Q: The target is a CCAAT-related histone-like transcription factor from Schistosoma.

Target sequence: MSNFESEKSSLQEDGCTSMERNQNTSATEKLIKLPLSRVKIIVKTVPSVSLVTSEALVSIGFLCEQFIQEFCQSVVEVTAQEGKKTVTKQHVQSAVQSIQKYEFLDGIIE

Starting minibinder: SNEDKALEEGLALIVDLAVEALERMVEKGKSLSPEVKRLLRISARTIRESKDYIVKSKNMKRFLKRLLQ

Predicted structure:
Amino acid sequence: MSNFESEKSSLQEDGCTSMERNQNTSATEKLIKLPLSRVKIIVKTVPSVSLVTSEALVSIGFLCEQFIQEFCQSVVEVTAQEGKKTVTKQHVQSAVQSIQKYEFLDGIIE
Amino acid sequence: SNEDKALEEGLALIVDLAVEALERMVEKGKSLSPEVKRLLRISARTIRESKDYIVKSKNMKRFLKRLLQ
């Protein structure tokens, strides 16, 4: 998450580098828009969290939005590979396993 | 509608397991820094507490519907 820093300083003043925004421009139809005020309320309910800076809130919101969008897409790709048009619990479980295999492999897969 | 409800149920399942995936990354991610783990925990909590918002999102339902065509 070292990219976090450049987004952090930019998001408060919108100086974000083109690396993140340009790469997401073609997919920038925001499918989920988590309002920062909602993110702030939720983060403040976490007992171990003292982090409330605007940079952190924007980064948390962005991460949540991006993760859900990509996770949903992965689930649908698995569903489509099986020739189905309805998302089932099994398809979601398969997508989780596929993501863990490609992105978070070492600690989850034996 | 029945389709709308099915899309919401699919999104609910996706959200639940997405949260689980984030939580497992925190527990199993040996190379993740403590700062990153904390961020992922907060993100998992944020997604969990936003489940209703995500499931009811018109944009997410439209997206899922397009992908399932």

A: Every structure and binding verdict here is a computed prediction, not a measurement.

Q: Is the binder mutant with Val15Arg and Phe63Ser predicted to improve on the starting design?

A: No, it is a step backward. Binder Val15 grazes target Ile68, and Phe63 rests against target Leu31 and Cys72. The mutant has no reliable pose. Losing hydrophobic cover is a plausible cause, but either swap could be responsible. The start remains the incumbent, the best design so far.

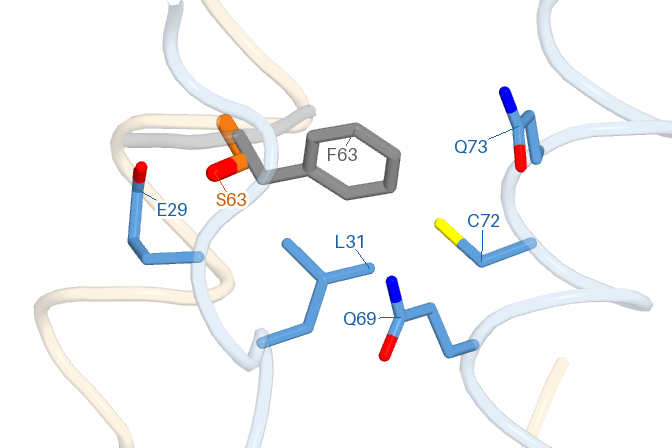
Phe63Ser near target Leu31 and Cys72, with the old side chain gray, the new one orange and target residues blue. Only one of the repeated predictions is pictured each time, with dashes for its possible hydrogen bonds; the discussion ignores those that don't recur across predictions.

Q: Does Thr46Leu leave predicted binding better or worse?

A: Neither; it looks about equal. Binder Thr46, in helix 2, meets target Val39, Ile42 and Cys64. Leucine keeps these and reaches target Leu34 and Ile60, while contacts elsewhere come and go. The hydrophobic patch seems to accept extra bulk without rewarding it, and threonine stays.

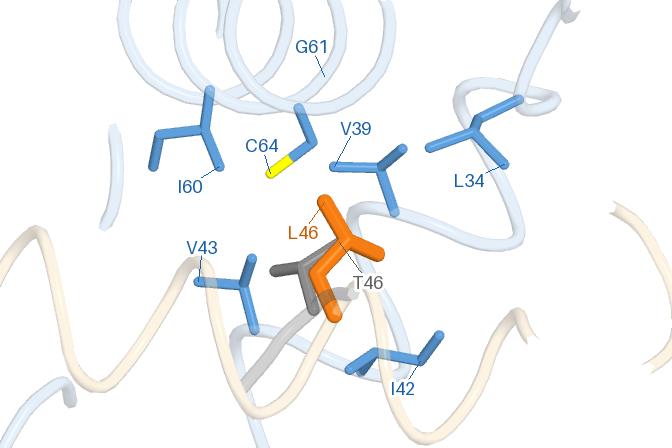
Thr46Leu among target Leu34, Val39, Ile42, Ile60 and Cys64.

Q: Is Thr46Ala worth pursuing for binding?

A: No, it is predicted to bind worse, and its placement is uncertain. Since leucine is tolerated, threonine's hydroxyl appears dispensable. Alanine is probably too short to fill the space between target Val39, Ile42 and Cys64.

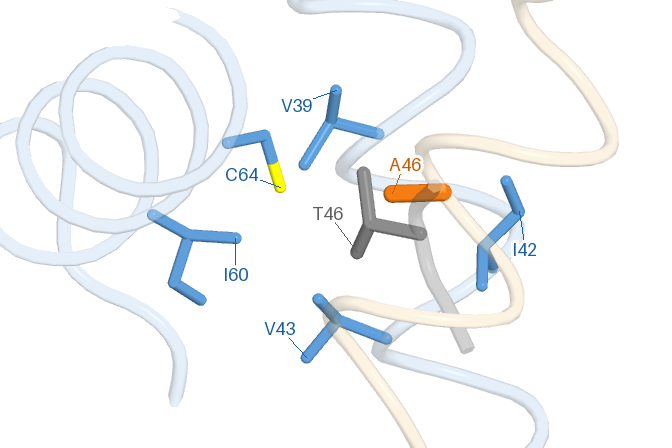
Thr46Ala beside target Val39, Ile42 and Cys64.

Q: Which is expected to bind more tightly, the incumbent or the mutant with Leu13Lys and Ala21Pro?

A: The incumbent. In binder helix 1, Leu13 lies against target Lys89 and Val92, and Ala21 brushes target Phe67 and Phe71. No dependable pose emerges for the mutant. Lysine might repel target Lys89, and proline might disrupt the helix, but their effects cannot be separated.

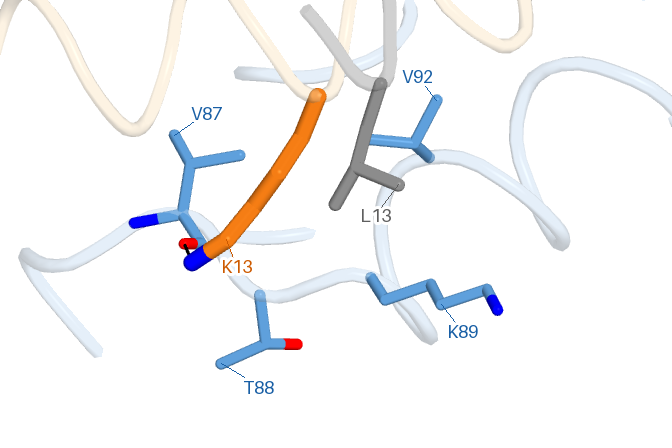
Leu13Lys near target Lys89 and Val92.

Q: Is Ile47Phe with Phe63Tyr a predicted improvement?

A: No, a setback. Binder Ile47 touches target Cys64 and Ile68, while Phe63 covers target Leu31 and Cys72. The mutant cannot be placed with confidence, so crowding by the new ring at 47 and a poorly accommodated hydroxyl at 63 are only possibilities.

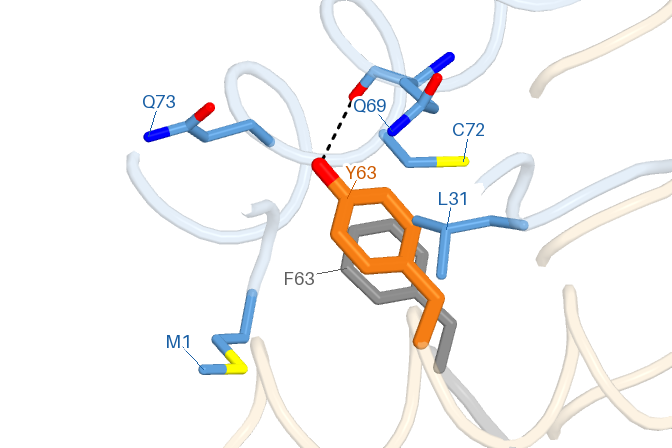
Phe63Tyr near target Leu31, Gln69, Cys72 and Gln73.

Q: Do Leu22Val and Ile42Tyr make modelled binding better or worse?

A: Worse. Binder Leu22 leans on target Phe67, and binder Ile42 sits among target Val43, Val49 and Ile60. The new contacts are unresolved. Valine may fall short of its partner, or tyrosine may be too large for that aliphatic patch.

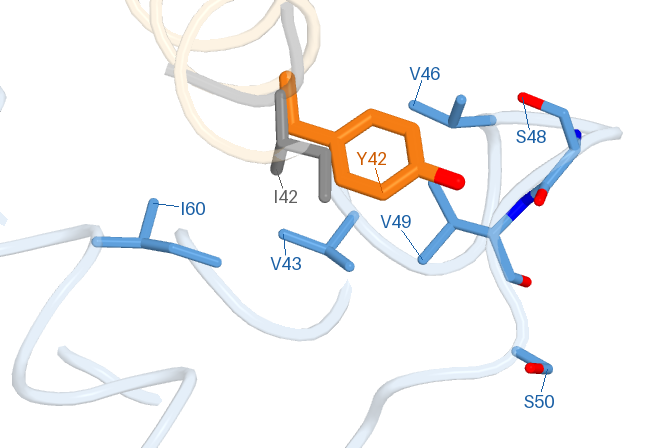
Ile42Tyr, laid onto the earlier design's pose, near target Val43, Val49 and Ile60.

Q: Is Ser43Met with Asn59Glu worth pursuing?

A: Yes, it is predicted to bind far better. In binder helix 2, Ser43 hardly reaches target Cys64, whereas methionine contacts target Leu63, Cys64 and Phe67. Binder residue 59, in helix 3, touches target Leu31 before and after. A flexible nonpolar chain filling a hydrophobic gap is the likelier explanation, though neither swap is tested alone. Both enter the incumbent.

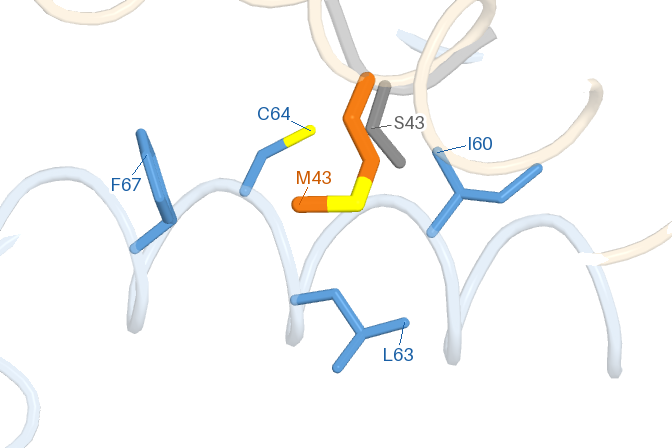
Ser43Met beside target Leu63, Cys64 and Phe67.

Q: Compare the Leu22Phe and Ile42Leu mutant with this incumbent: which has the tighter predicted binding?

A: The incumbent. Both positions keep their partners, but binder Met25 and Met43 lose target Phe67, and binder Leu17 loses target Phe71. The larger ring at 22 may disturb its neighbours' packing, although the swap at 42 could also matter.

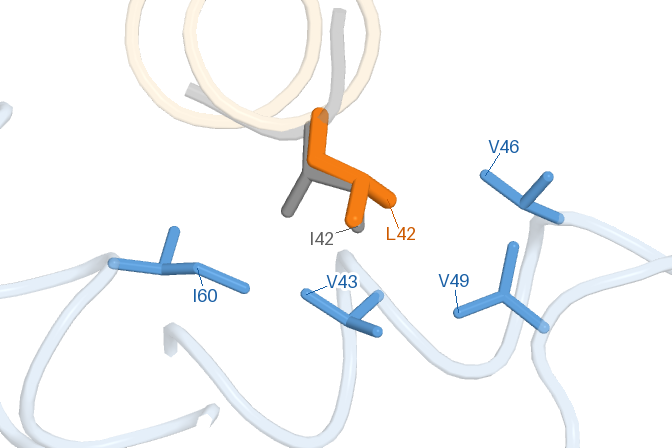
Ile42Leu among target Val43, Val46, Val49 and Ile60.

Q: Are Ser50Ile and Met60Phe together predicted to be an improvement?

A: No, a large step backward. Isoleucine turns the binder's glancing contact at 50 into packing against target Leu34, Pro35 and Arg38. Phenylalanine keeps methionine's contact with target Ile68 but loses target Ile32, as do binder Tyr53 and Ile54. The added bulk may push the binder off that target loop.

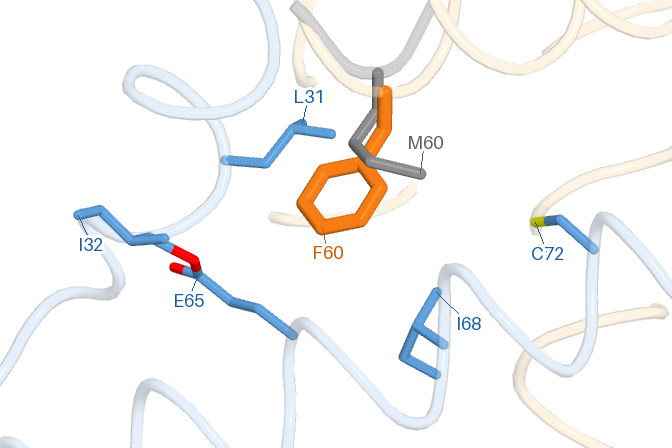
Met60Phe near target Leu31, Ile32 and Ile68.

Q: Does Phe63Trp leave computed binding better or worse?

A: Worse. Tryptophan retains target Leu31 and Cys72 and trades target Gln69 for Gln73, which does not clearly explain the decline. Phenylalanine may simply fit best, consistent with the earlier double mutants carrying serine or tyrosine here.

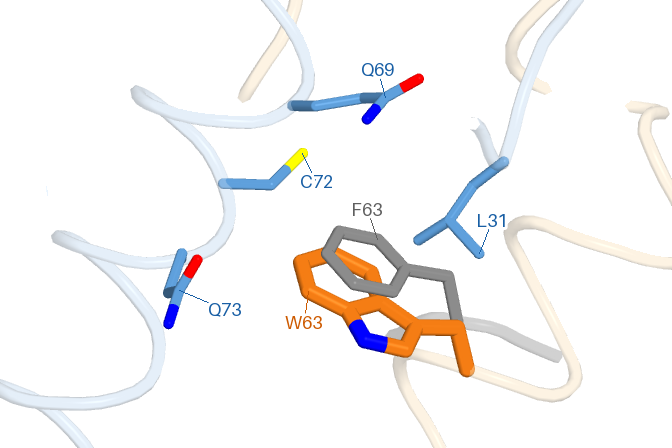
Phe63Trp beside target Leu31, Gln69, Cys72 and Gln73.

Q: Is the mutant with Leu17Tyr and Lys28Leu worth pursuing?

A: Yes, it is expected to bind better. Binder Tyr17 keeps leucine's contacts with target Phe71, Val92 and Val96, adds target Lys89 and hydrogen-bonds to target Gln93. Binder Lys28 skims target Leu105, while Leu28 has no steady partner in this model. Binder helix 3 also gains contacts, so the credit is uncertain. Both swaps carry forward.

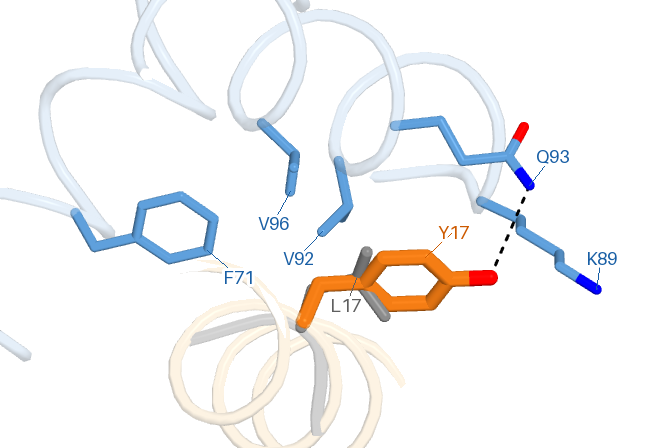
Leu17Tyr among target Phe71, Lys89, Val92, Gln93 and Val96.

Q: Which is predicted to bind more tightly, Arg38Thr or the incumbent?

A: The incumbent. Binder Arg38 only grazes target Ser48, and threonine only grazes target Ser48 and Val49. These contacts do not explain the loss.

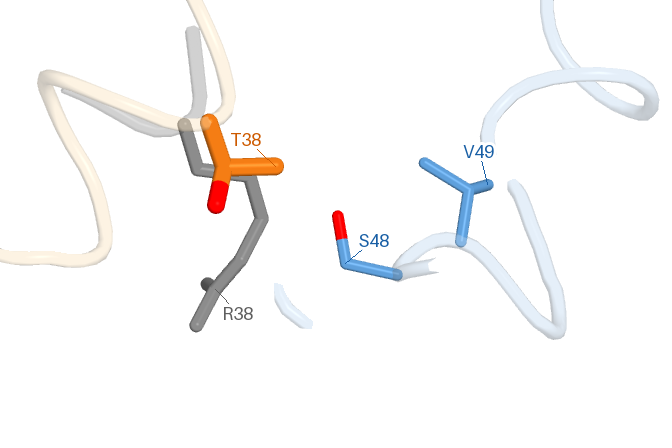
Arg38Thr near target Ser48 and Val49.

Q: Is Tyr17Gly predicted to improve on the incumbent?

A: Yes, it is an improvement. Glycine gives up the hydrogen bond and keeps only faint contact with target Phe71, Val92 and Val96. Meanwhile binder Ile14, Glu20 and Leu64 gain target Val87, Val96 and Cys72, respectively, and some other contacts vanish. Removing the side chain may let the helices settle differently, and the tyrosine hydrogen bond appears unnecessary. Gly17 joins the incumbent.

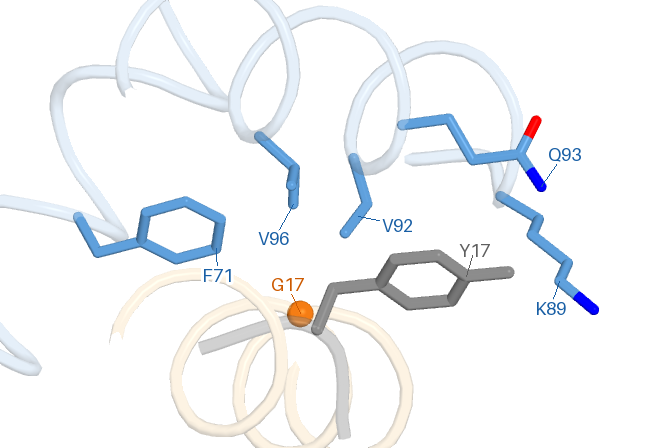
Tyr17Gly facing target Phe71, Val92, Gln93 and Val96.

Q: Does Met25Trp make predicted binding better or worse?

A: Neither. Binder Met25 lies against target Phe67 and Ile99, while tryptophan just brushes target Phe67 and Glu103. That packing seems to contribute little, and methionine stays.

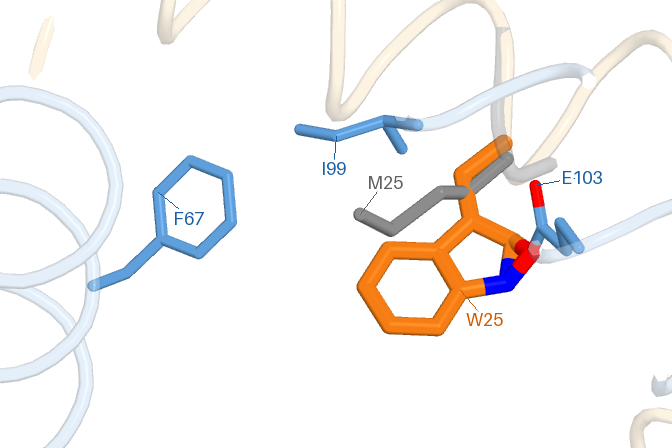
Met25Trp near target Phe67, Ile99 and Glu103.

Q: Is Glu49Trp worth pursuing?

A: Not for binding, which is predicted to be about unchanged. Either side chain touches only target Ile42, so the large ring finds no additional partner.

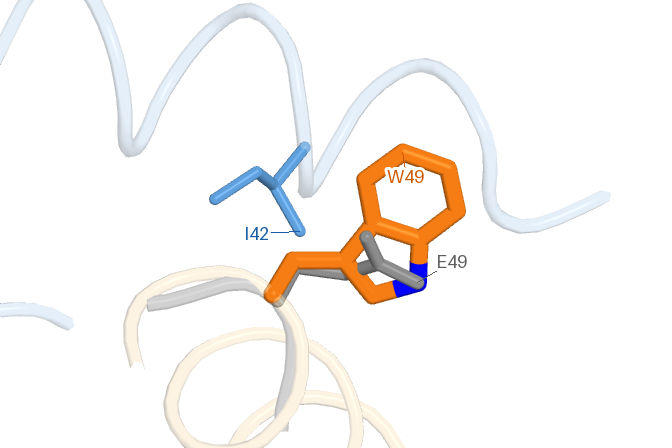
Glu49Trp beside target Ile42.

Q: Between the incumbent and Arg45Glu with Thr46Lys, which is modelled to bind more tightly?

A: The incumbent. Binder Glu45 still touches target Ile42 but lacks arginine's hydrogen bond to target Thr45. Binder Lys46 keeps threonine's partners, adds target Leu34 and hydrogen-bonds to the backbone of target Pro35. The lost bond, or the cost of putting a charge in a hydrophobic patch, may outweigh those gains.

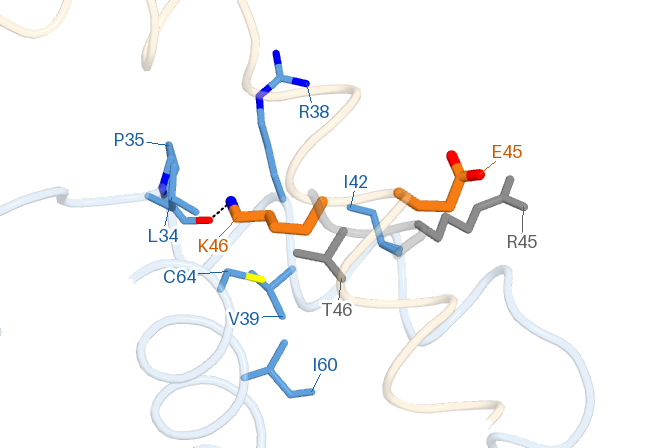
Thr46Lys and Arg45Glu near target Leu34, Pro35, Val39 and Ile42.

Q: Is Arg24Lys a predicted improvement?

A: No, it is roughly equal. Both side chains are long and positively charged, and both rest on target Gln100, which probably makes them interchangeable.

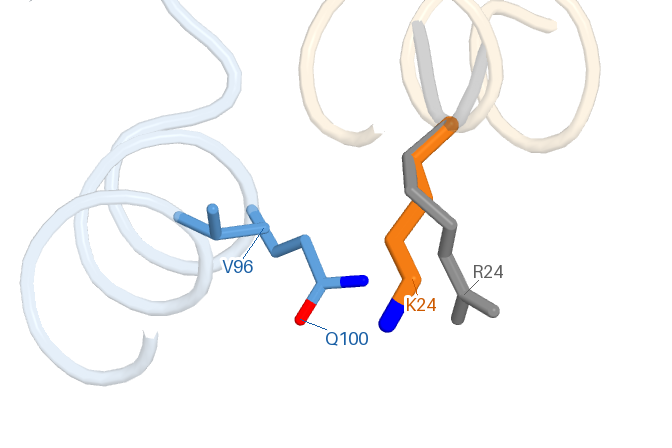
Arg24Lys near target Val96 and Gln100.

Q: Do Glu20Arg and Arg24Val leave expected binding better or worse?

A: Neither; it looks about level. Binder residue 20 loosens its contact with target Val96, while valine keeps target Gln100. Elsewhere, binder Ala21 gains target Phe67 and Phe71, and binder Arg38 hydrogen-bonds to the backbone of target Ser48. The changes may offset each other, or charge may matter little here.

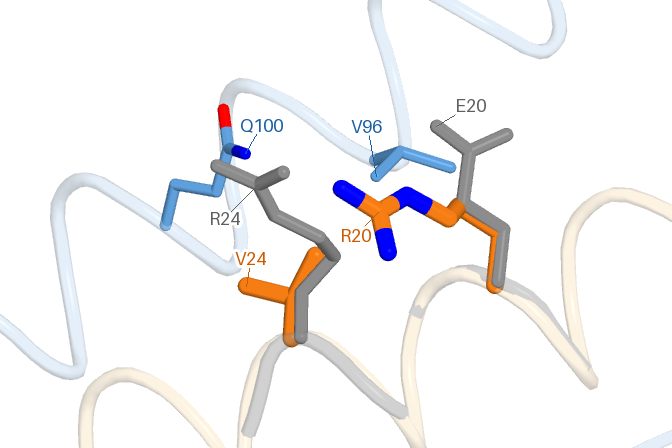
Arg24Val and Glu20Arg beside target Val96 and Gln100.

Q: Is Gly29Lys with Ile47Leu worth pursuing?

A: Not for binding; the prediction hardly moves. Binder residue 29 sits in a loop with no lasting target contact either way. Leucine, matching isoleucine in size and hydrophobicity, preserves the contact with target Cys64.

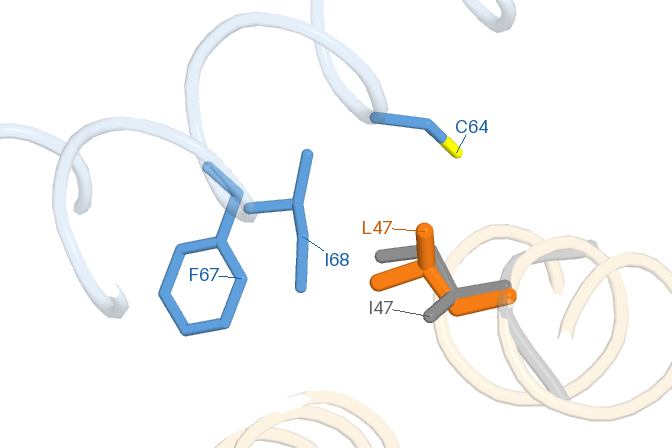
Ile47Leu near target Cys64, Phe67 and Ile68.

Q: Which design comes out best overall?

A: The one carrying Leu17Gly, Lys28Leu, Ser43Met and Asn59Glu. It is predicted to bind far better than the start, with a confidently modelled interface.

Its sequence is: SNEDKALEEGLALIVDGAVEALERMVELGKSLSPEVKRLLRIMARTIRESKDYIVKSKEMKRFLKRLLQ

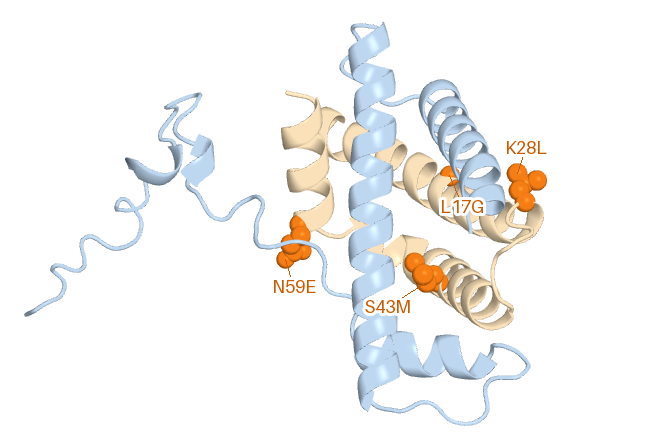
The whole final complex, with the target pale blue, the binder pale orange and side chains that differ from the start as orange spheres.

Q: What does this target want from a binder?

A: The predictions favor well-sized hydrophobic side chains along the target helix bearing Leu63, Cys64, Phe67, Phe71 and Cys72. Binder Ile14, Ala18, Leu22, Met43, Ile47 and Phe63 line that surface. Methionine at 43, paired with glutamate at 59, gives the largest gain, and phenylalanine fares best at 63. Binder position 46 suits threonine or leucine, 47 accepts leucine, and 17 does better with glycine than tyrosine. Binder Tyr53, Ile54 and Met60 cover the target loop at Ile32. Binder Arg38 is worth keeping, and possibly Arg45, while positions 20, 24, 25, 29 and 49 look permissive.

The predictions disfavor alanine at binder position 46, tryptophan at 63 and threonine at 38. Less certainly, because the swaps come in pairs, they argue against positive charges at 13, 15 or 46, proline in helix 1, changing Leu22 and Ile42, a ring at 47, and especially added bulk at 50 and 60 together.